A minibinder against an archaeal adenylate cyclase

The starting design is an 83-residue minibinder that lays a strand between two strands of its target, the adenylate cyclase of Candidatus Parvarchaeum acidiphilum ARMAN-4. All structures and outcomes here are computed predictions, plausible but untested by experiment.

Target sequence: MKEIETKIIDINEKEVRDKLLKIGAKKAENLFYRRYVFSLTKIKEIDEFVRIRTDGKKTTITYKYRKGNGLRNTEEIETEAEDFRKSAKIFEKALKIKPIYQENKVEKWIYKNVEIDIIYGP

Starting design: MKPVIKIVFEYDEDLKEFLKSIQKESPKSSKKKDKDGNYLSGLLKITEKKNENGKKIIVIYLELPTKSTRNSGVSLRIKVKED

Co-folded model of the target and the binder:
């Protein structure tokens, strides 16, 4: 199944919620994500990292590479892991890099075949 | 010039009005910058078209940022699943 997604920043969540209610969208599960992000390069225009992320039920390990702003220059490899903190610790020791820790909340809304997520934080 | 992506939705009048309402809240094109001078992405254009089967669709166009931007506020993510 193919997903196409986009992100729009600097929104007012209260106004968006009101509009979602007005069109009859339905609120779904809220998720709380925690992640460690290991930046693998400081080269200009390259975004390369390993991310360990959990929503409390599932942990994933993701490698991502993106050069420039084109979709063609991206690579993503992702798998599940059993333990969020142990996975992050393994990568910290193996890579000898201090990760950035981040959290965000995602408020999910469903309208027909469209998912609309209100994302708080990074 | 920054790359522009398009996202296609089945036509729905309420969805179109929702998308138009959030267009007013997002930066028009990528000319707006955050505090660090990075360009922000935005919803450039909303159009109505017919697809290959003659069905009405909504097409939106977004400009991708030149760099990954850190989001310091509240953002909206829109996902479309194909059957």
């Amino acid at each position: 199944m193919k997903e196409i997604e986009t992100k729009i920043i600097d929104i007012n969540e209260k106004e968006v919620r009101d509009k979602l209610l007005k069109i009859g969208a339905k609120k779904a599960e809220n998720l709380f994500y925690r992640r460690y992000v290991f930046s693998l390069t400081k080269i200009k225009e390259i975004d390369e990292f390993v991310r360990i992320r959990t929503d409390g039920k599932k942990t994933t390990i993701t490698y991502k590479y993106r050069k420039g702003n084109g979709l063609r220059n991206t690579e993503e490899i992702e798998t599940e892991a059993e333990d969020f903190r142990k996975s992050a610790k393994i990568f910290e020791k193996a890579l000898k890099i201090k990760p950035i820790y981040q959290e965000n909340k995602v408020e999910k809304w469903i309208y027909k075949n469209v998912e609309i997520d209100i994302i708080y934080g990074p | 010039m920054k790359p522009v992506i398009k996202i296609v939705f089945e036509y729905d009048e309420d969805l179109k009005e929702f998308l138009k309402s959030i267009q007013k809240e997002s930066p028009k094109s990528s000319k707006k910058k955050d505090k660090d001078g990075n360009y922000l992405s935005g919803l450039l254009k909303i159009t109505e078209k017919k697809n290959e089967n003659g069905k009405k669709i909504i097409v939106i166009y977004l400009e991708l940022p030149t760099k990954s931007t850190r989001n310091s506020g509240v953002s909206l993510r829109i996902k479309v699943k194909e059957d």

Binder residues 74 to 82 form alternating backbone hydrogen bonds with target stretches Lys2 to Ile11 and Asn113 to Ile119. Alongside, a binder helix rests Phe18 against target Val16, Leu20 and Ile23. Every substitution is made in the binder, and a mutant replaces the working design only if it compares favorably.

With Asp12 to Arg, Gly73 to Tyr and Arg77 to Lys in place, the binder is predicted to bind far worse. Originally, Asp12 forms a salt bridge with target Lys112, Arg77 forms one with target Asp117, and Gly73 bonds to the backbone of target Gly121. Charge reversal or a crowded loop could be responsible, but the mutant has no reliable pose to examine.

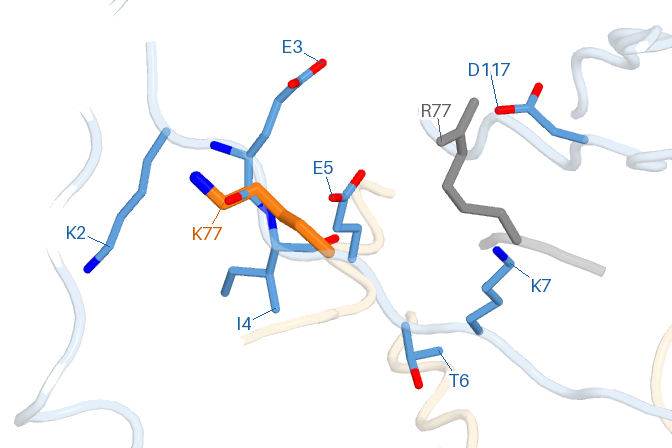
Arg77 to Lys, overlaid on the earlier pose near target Glu5, Lys7 and Asp117, with the old side chain gray, the new one orange and target residues blue. Each close-up shows one of several predicted models, with close polar atoms joined by dashes; some don't hold up in repeat predictions, and the text doesn't count them.

Consider Ile5 to Pro with Glu17 to Ser, which tends to improve predicted binding. Ile5 only grazes target Glu5, and neither new residue holds a steady contact. Elsewhere, binder Leu44 and Leu76 gain packing against target Ile8, so the benefit may be indirect. Both substitutions are kept.

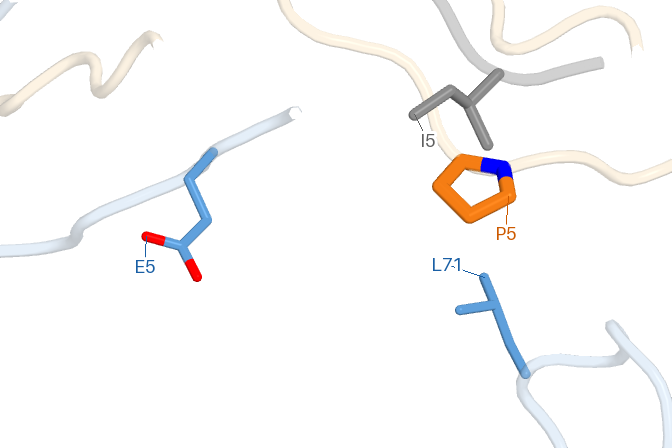
Ile5 to Pro, with target Glu5 and Leu71.

Ile78 to Glu with Glu82 to Lys appears detrimental to modelled binding. Ile78 lies against target Thr6 and bonds to its backbone; Glu78 does neither, and the pose shifts. Lys82 finds no steady partner. A charge in the middle of the paired strand is a plausible cause.

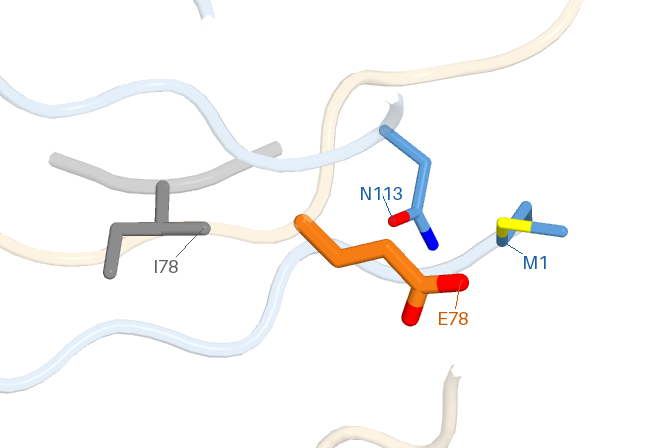
Ile78 to Glu near target Met1 and Asn113, with the old binder overlaid on the new pose.

Swapped into the working design, Leu15 to Gln and Leu44 to Ile severely impair predicted binding. Leu15 covers target Tyr111, and Leu44 touches target Ile8. No dependable pose remains, though a polar amide would be expected to suit the tyrosine ring less well than leucine.

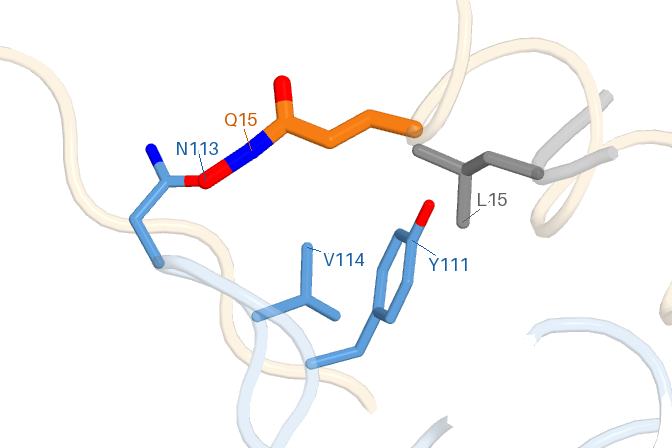
Leu15 to Gln, with target Tyr111, Asn113 and Val114.

Carrying Leu62 to Ile and Asn71 to His, the binder plausibly binds better in the model. Leu62 has no steady contact, whereas Ile62 reaches target Glu5 and Thr6. Asn71 merely brushes the surface, while His71 rests on target Ile9 and hydrogen-bonds to target Asp10, as suits a ring that offers both a flat face and a donor. Either could help, and both are retained.

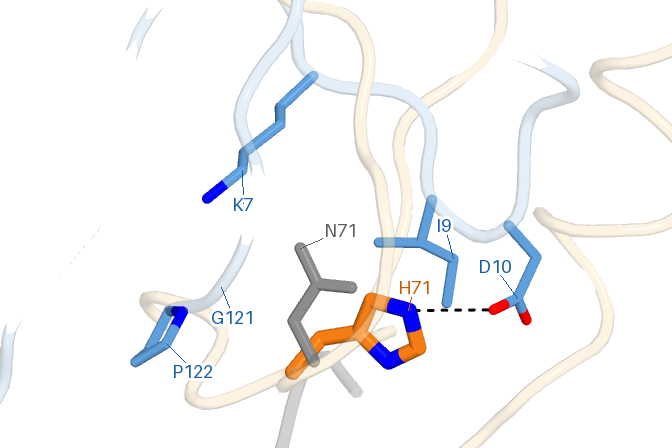
Asn71 to His, with target Lys7, Ile9 and Asp10.

Take Ser21 to Leu, Ser75 to Thr and Val80 to Ile, which together tend to strengthen computed binding. Leu21 extends the serine's contact with target Lys19 to Glu15 and Val16. Ile80 adds packing on target Ile4 to that on Val114, and Thr75 preserves the serine's contacts. Fuller nonpolar coverage may explain the gain, and all three join the working design.

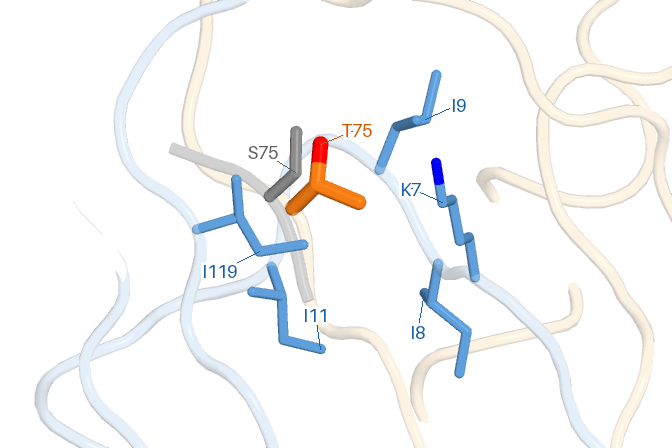
Ser75 to Thr, with target Lys7, Ile9 and Ile119.

Pro5 to Leu with Arg77 to Phe appears highly detrimental to predicted binding. Pro5 has little contact to lose, but Arg77 lies across target Glu5, Lys7 and Ile119 and pairs with target Asp117. Phenylalanine cannot supply that salt bridge, although without a credible pose the cause stays uncertain.

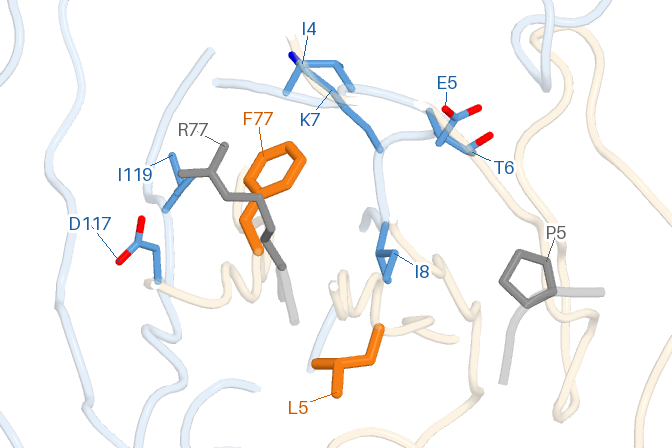
Arg77 to Phe and Pro5 to Leu, with target Ile4, Glu5, Lys7 and Asp117.

Introduced into the working design, Lys81 to Phe and Glu82 to Leu boost predicted binding. Phe81 keeps the lysine's contact with target Glu3 and adds Met1 and Glu115. Leu82 keeps target Lys2 and adds Ile4. Backbone pairing survives, so the hydrophobic side chains probably help by covering more surface at the strand's end. Both are carried forward.

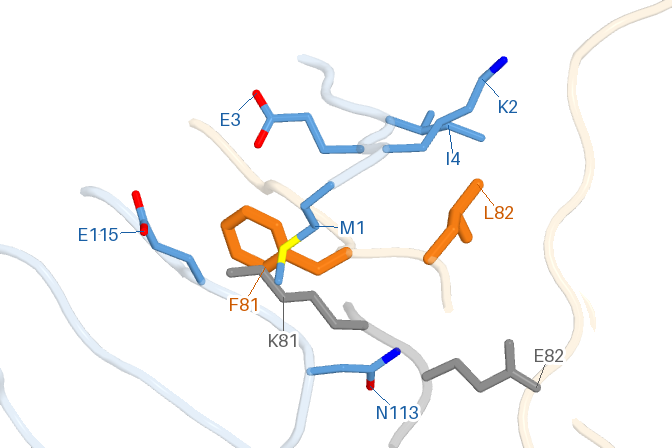
Lys81 to Phe and Glu82 to Leu, with target Met1, Lys2, Glu3, Ile4 and Glu115.

With Asp14 to Asn and Ser29 to Val, the binder is expected to bind much worse. Asn14 still touches target Ile23, but Val29 loses the serine's contact with target Ile9. Binder Lys67 and Ser68 also lose hydrogen bonds to target Ile46 and Asp47. These changes do not readily explain so large a decline.

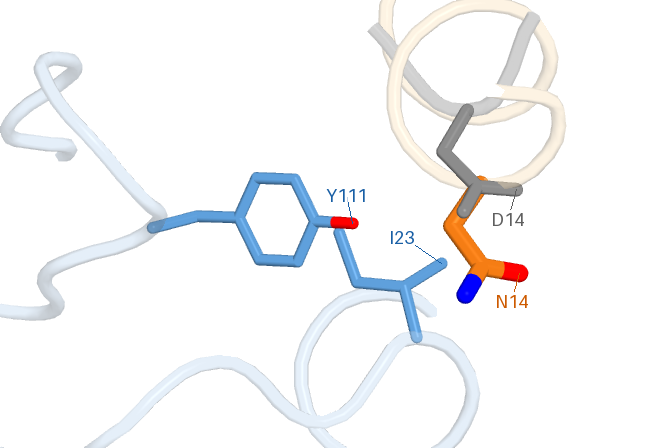
Asp14 to Asn, with target Ile23 and Tyr111.

Consider Ser29 to Val with Gly42 to Ser, which tends to worsen modelled binding. Here Val29 stays on target Ile9, and Ser42 keeps the glycine's backbone bond to target Lys7 while adding hydrogen bonds to Thr6 and Lys7. Binder Phe9, Leu21 and Asn38 each lose some packing, so local gains may be offset elsewhere.

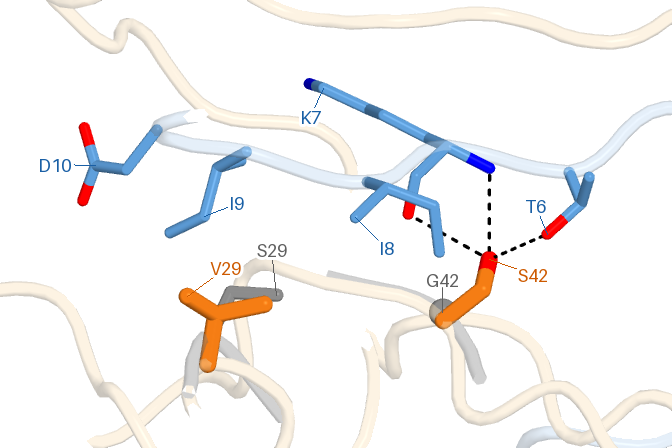
Gly42 to Ser and Ser29 to Val, with target Thr6, Lys7 and Ile9.

Leu44 to Tyr, Ile78 to Arg and Phe81 to Gln appear very damaging to predicted binding. Tyr44 presses more fully on target Ile8, but the pose moves: Arg78 pairs with the backbone of target Ile4 instead of Thr6, and Gln81 keeps none of the phenylalanine's contacts. Charges of both signs at position 78 have now accompanied a shift, suggesting that a nonpolar residue helps hold the strand in register.

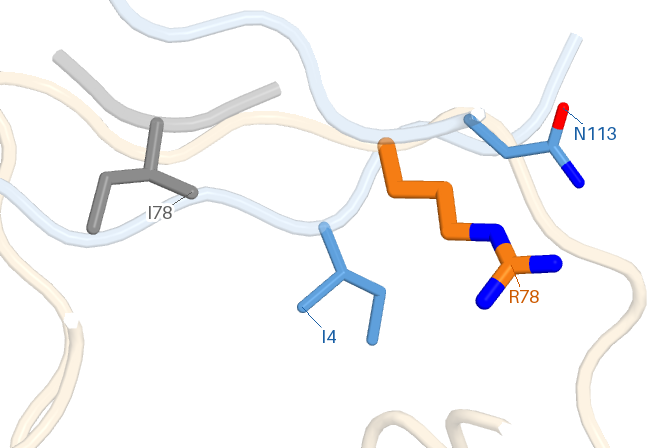
Ile78 to Arg near target Ile4 and Asn113, with the old binder overlaid on the new pose.

Placed in the working design, Val4 to Ile and Ser29 to Val sharply impair computed binding. Val4 has no steady partner, Ser29 touches target Ile9, and the mutant cannot be positioned reliably. The contacts offer little explanation, though valine's branched side chain is generally unfavorable in a helix such as the one holding position 29.

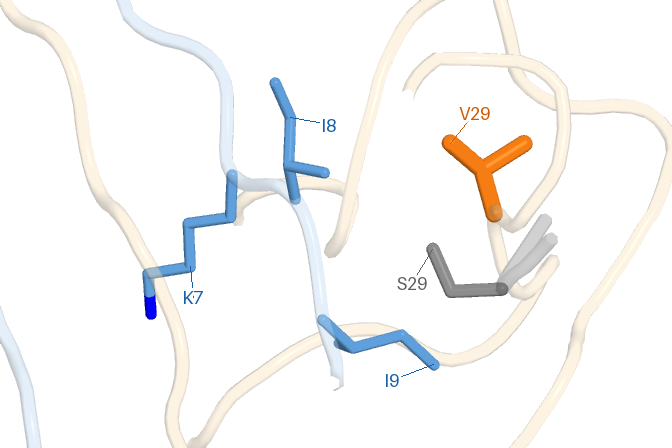
Ser29 to Val, with target Lys7, Ile8 and Ile9.

Given Leu15 to Glu, Glu63 to Leu and Lys67 to Glu, the binder is predicted to bind worse. The pose shifts, and the original contacts disappear: Leu15 with target Tyr111, Glu63 with target Thr6, and Lys67 with the backbone of target Ile46. Glu67 may also be unwelcome near acidic target Glu45 and Asp47.

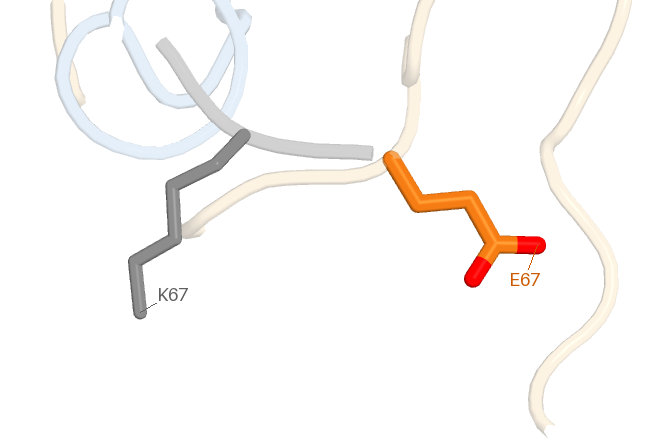
Lys67 to Glu, with the old binder overlaid on the new pose and no target residue close enough to draw.

Take Lys32 to His, Leu64 to Phe and Lys79 to Phe, which tend to weaken predicted binding greatly. Lys32 and Lys79 form salt bridges with target Asp10 and Glu115 respectively, while Leu64 sits against target Thr6 and Asn69. No trustworthy pose emerges, but removing charged partners from this acidic surface is a likely cost.

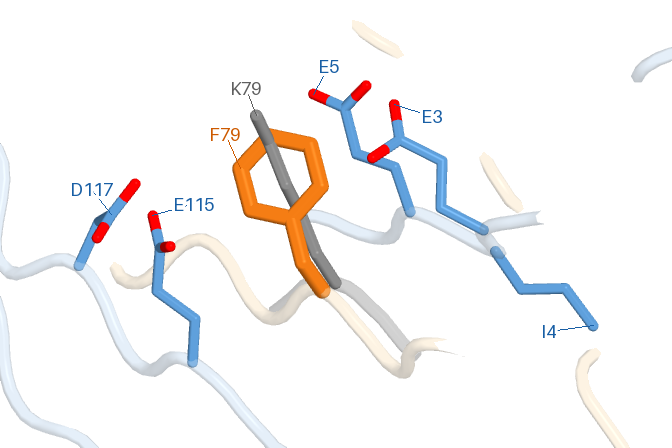
Lys79 to Phe, with target Glu3, Glu5, Glu115 and Asp117.

Ser29 to Val with Arg77 to Lys appears strongly detrimental to modelled binding. The mutant has no convincing pose. Lysine retains the charge but may not reproduce arginine's reach and flat, hydrogen-bonding tip at target Asp117. Both substitutions also occur in other poorer mutants, but never alone, so their effects cannot be separated.

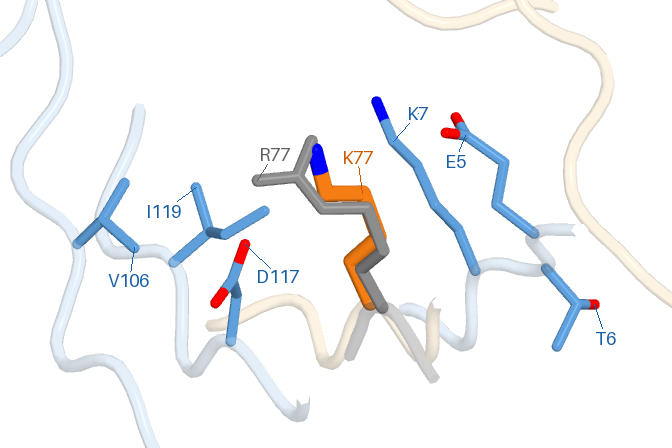
Arg77 to Lys, with target Glu5, Lys7, Asp117 and Ile119.

Swapped in together, Leu21 to Glu and Leu76 to Gln greatly impair predicted binding. The binder adopts a different pose, in which Glu21 forms a salt bridge with target Lys19 but leaves Val16. Gln76 loses the leucine's packing on target Ile11 and Ile116 and its backbone bond to Ile8. This hydrophobic site probably accommodates an amide poorly.

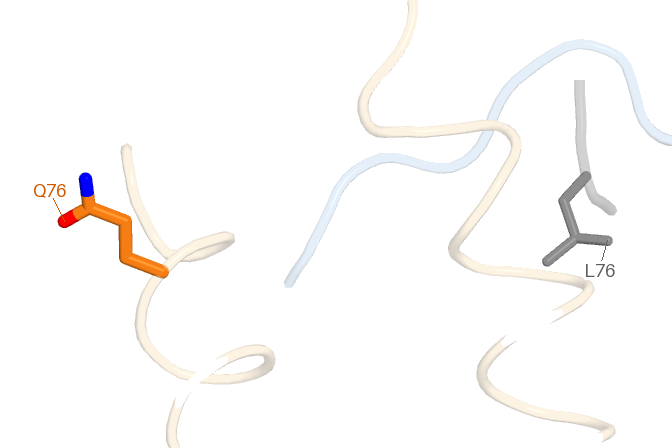
Leu76 to Gln, with the old binder overlaid on the new pose and no target residue close enough to draw.

With Asp12 to Glu and Lys32 to Glu in place, the binder is expected to bind far worse. Its pose is unresolved. Glu32 would put a negative charge where lysine pairs with target Asp10, and the longer Glu12 may miss the aspartate's fit to target Tyr111 and Lys112.

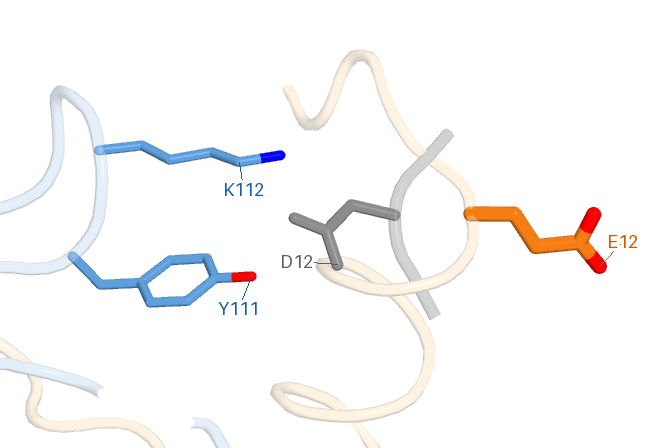
Asp12 to Glu, overlaid on the earlier pose beside target Tyr111 and Lys112.

Consider Phe18 to Tyr, Asp36 to Ser and Leu82 to Asn, which tend to worsen computed binding markedly. Phe18 nestles among target Val16, Leu20, Ile23 and Ile116, Leu82 covers target Lys2 and Ile4, and Asp36 is peripheral. No reliable pose results, perhaps because a hydroxyl and an amide enter largely nonpolar sites.

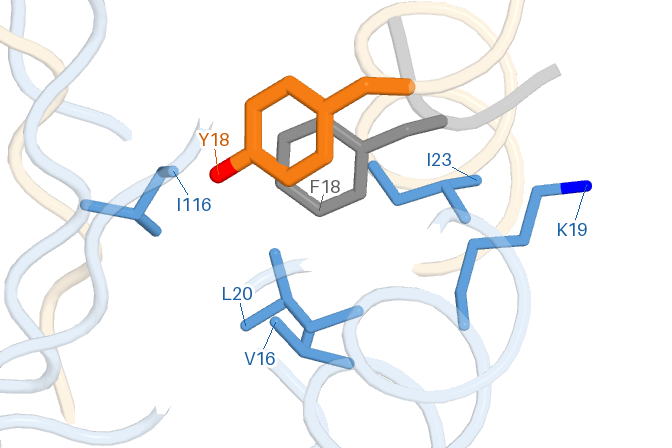
Phe18 to Tyr, with target Val16, Lys19, Leu20, Ile23 and Ile116.

Ser26 to Thr with Ile80 to Glu appears very unfavorable for predicted binding. Position 26 only skims target Ile8 either way. Glu80 keeps the backbone bond to target Ile4 and gains a hydrogen bond to target Asn113, but gives up the isoleucine's packing on Val114. That exchange probably costs more than it returns.

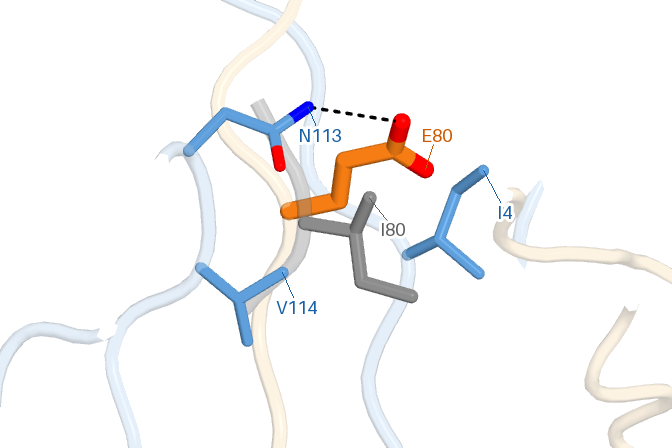
Ile80 to Glu, with target Ile4, Asn113 and Val114.

The best design overall therefore carries Ile5 to Pro, Glu17 to Ser, Ser21 to Leu, Leu62 to Ile, Asn71 to His, Ser75 to Thr, Val80 to Ile, Lys81 to Phe and Glu82 to Leu. It is predicted to bind far better than the starting design, with a confidently modelled interface.

Final design: MKPVPKIVFEYDEDLKSFLKLIQKESPKSSKKKDKDGNYLSGLLKITEKKNENGKKIIVIYIELPTKSTRHSGVTLRIKIFLD

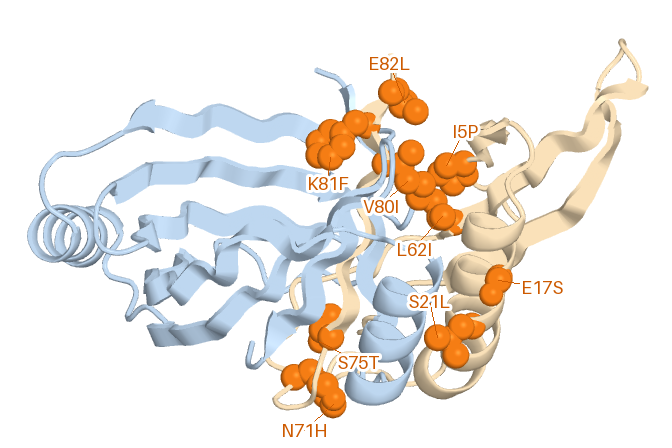
The final complex, with the target pale blue, the binder pale orange and side chains that differ from the start as orange spheres.

For this target, the predictions favor a binder strand that pairs on both edges and alternates its chemistry. Binder Leu76, Ile78 and Ile80 supply a nonpolar face, while Arg77 and Lys79 meet target Asp117 and Glu115. Hydrophobic Phe81 and Leu82 cover the strand's end. Beside it, binder Leu15, Phe18 and Leu21 suit the patch running from target Tyr111 to Val16 and Ile23. At the rim, the model favors short, acidic Asp12 at target Tyr111 and Lys112, and Lys32 and His71 at target Asp10.

The predictions disfavor polar or charged replacements on the nonpolar face, disruption of these salt bridges, even by similar residues, and valine at binder position 29. Because every mutant combines substitutions, each preference remains an inference from the group.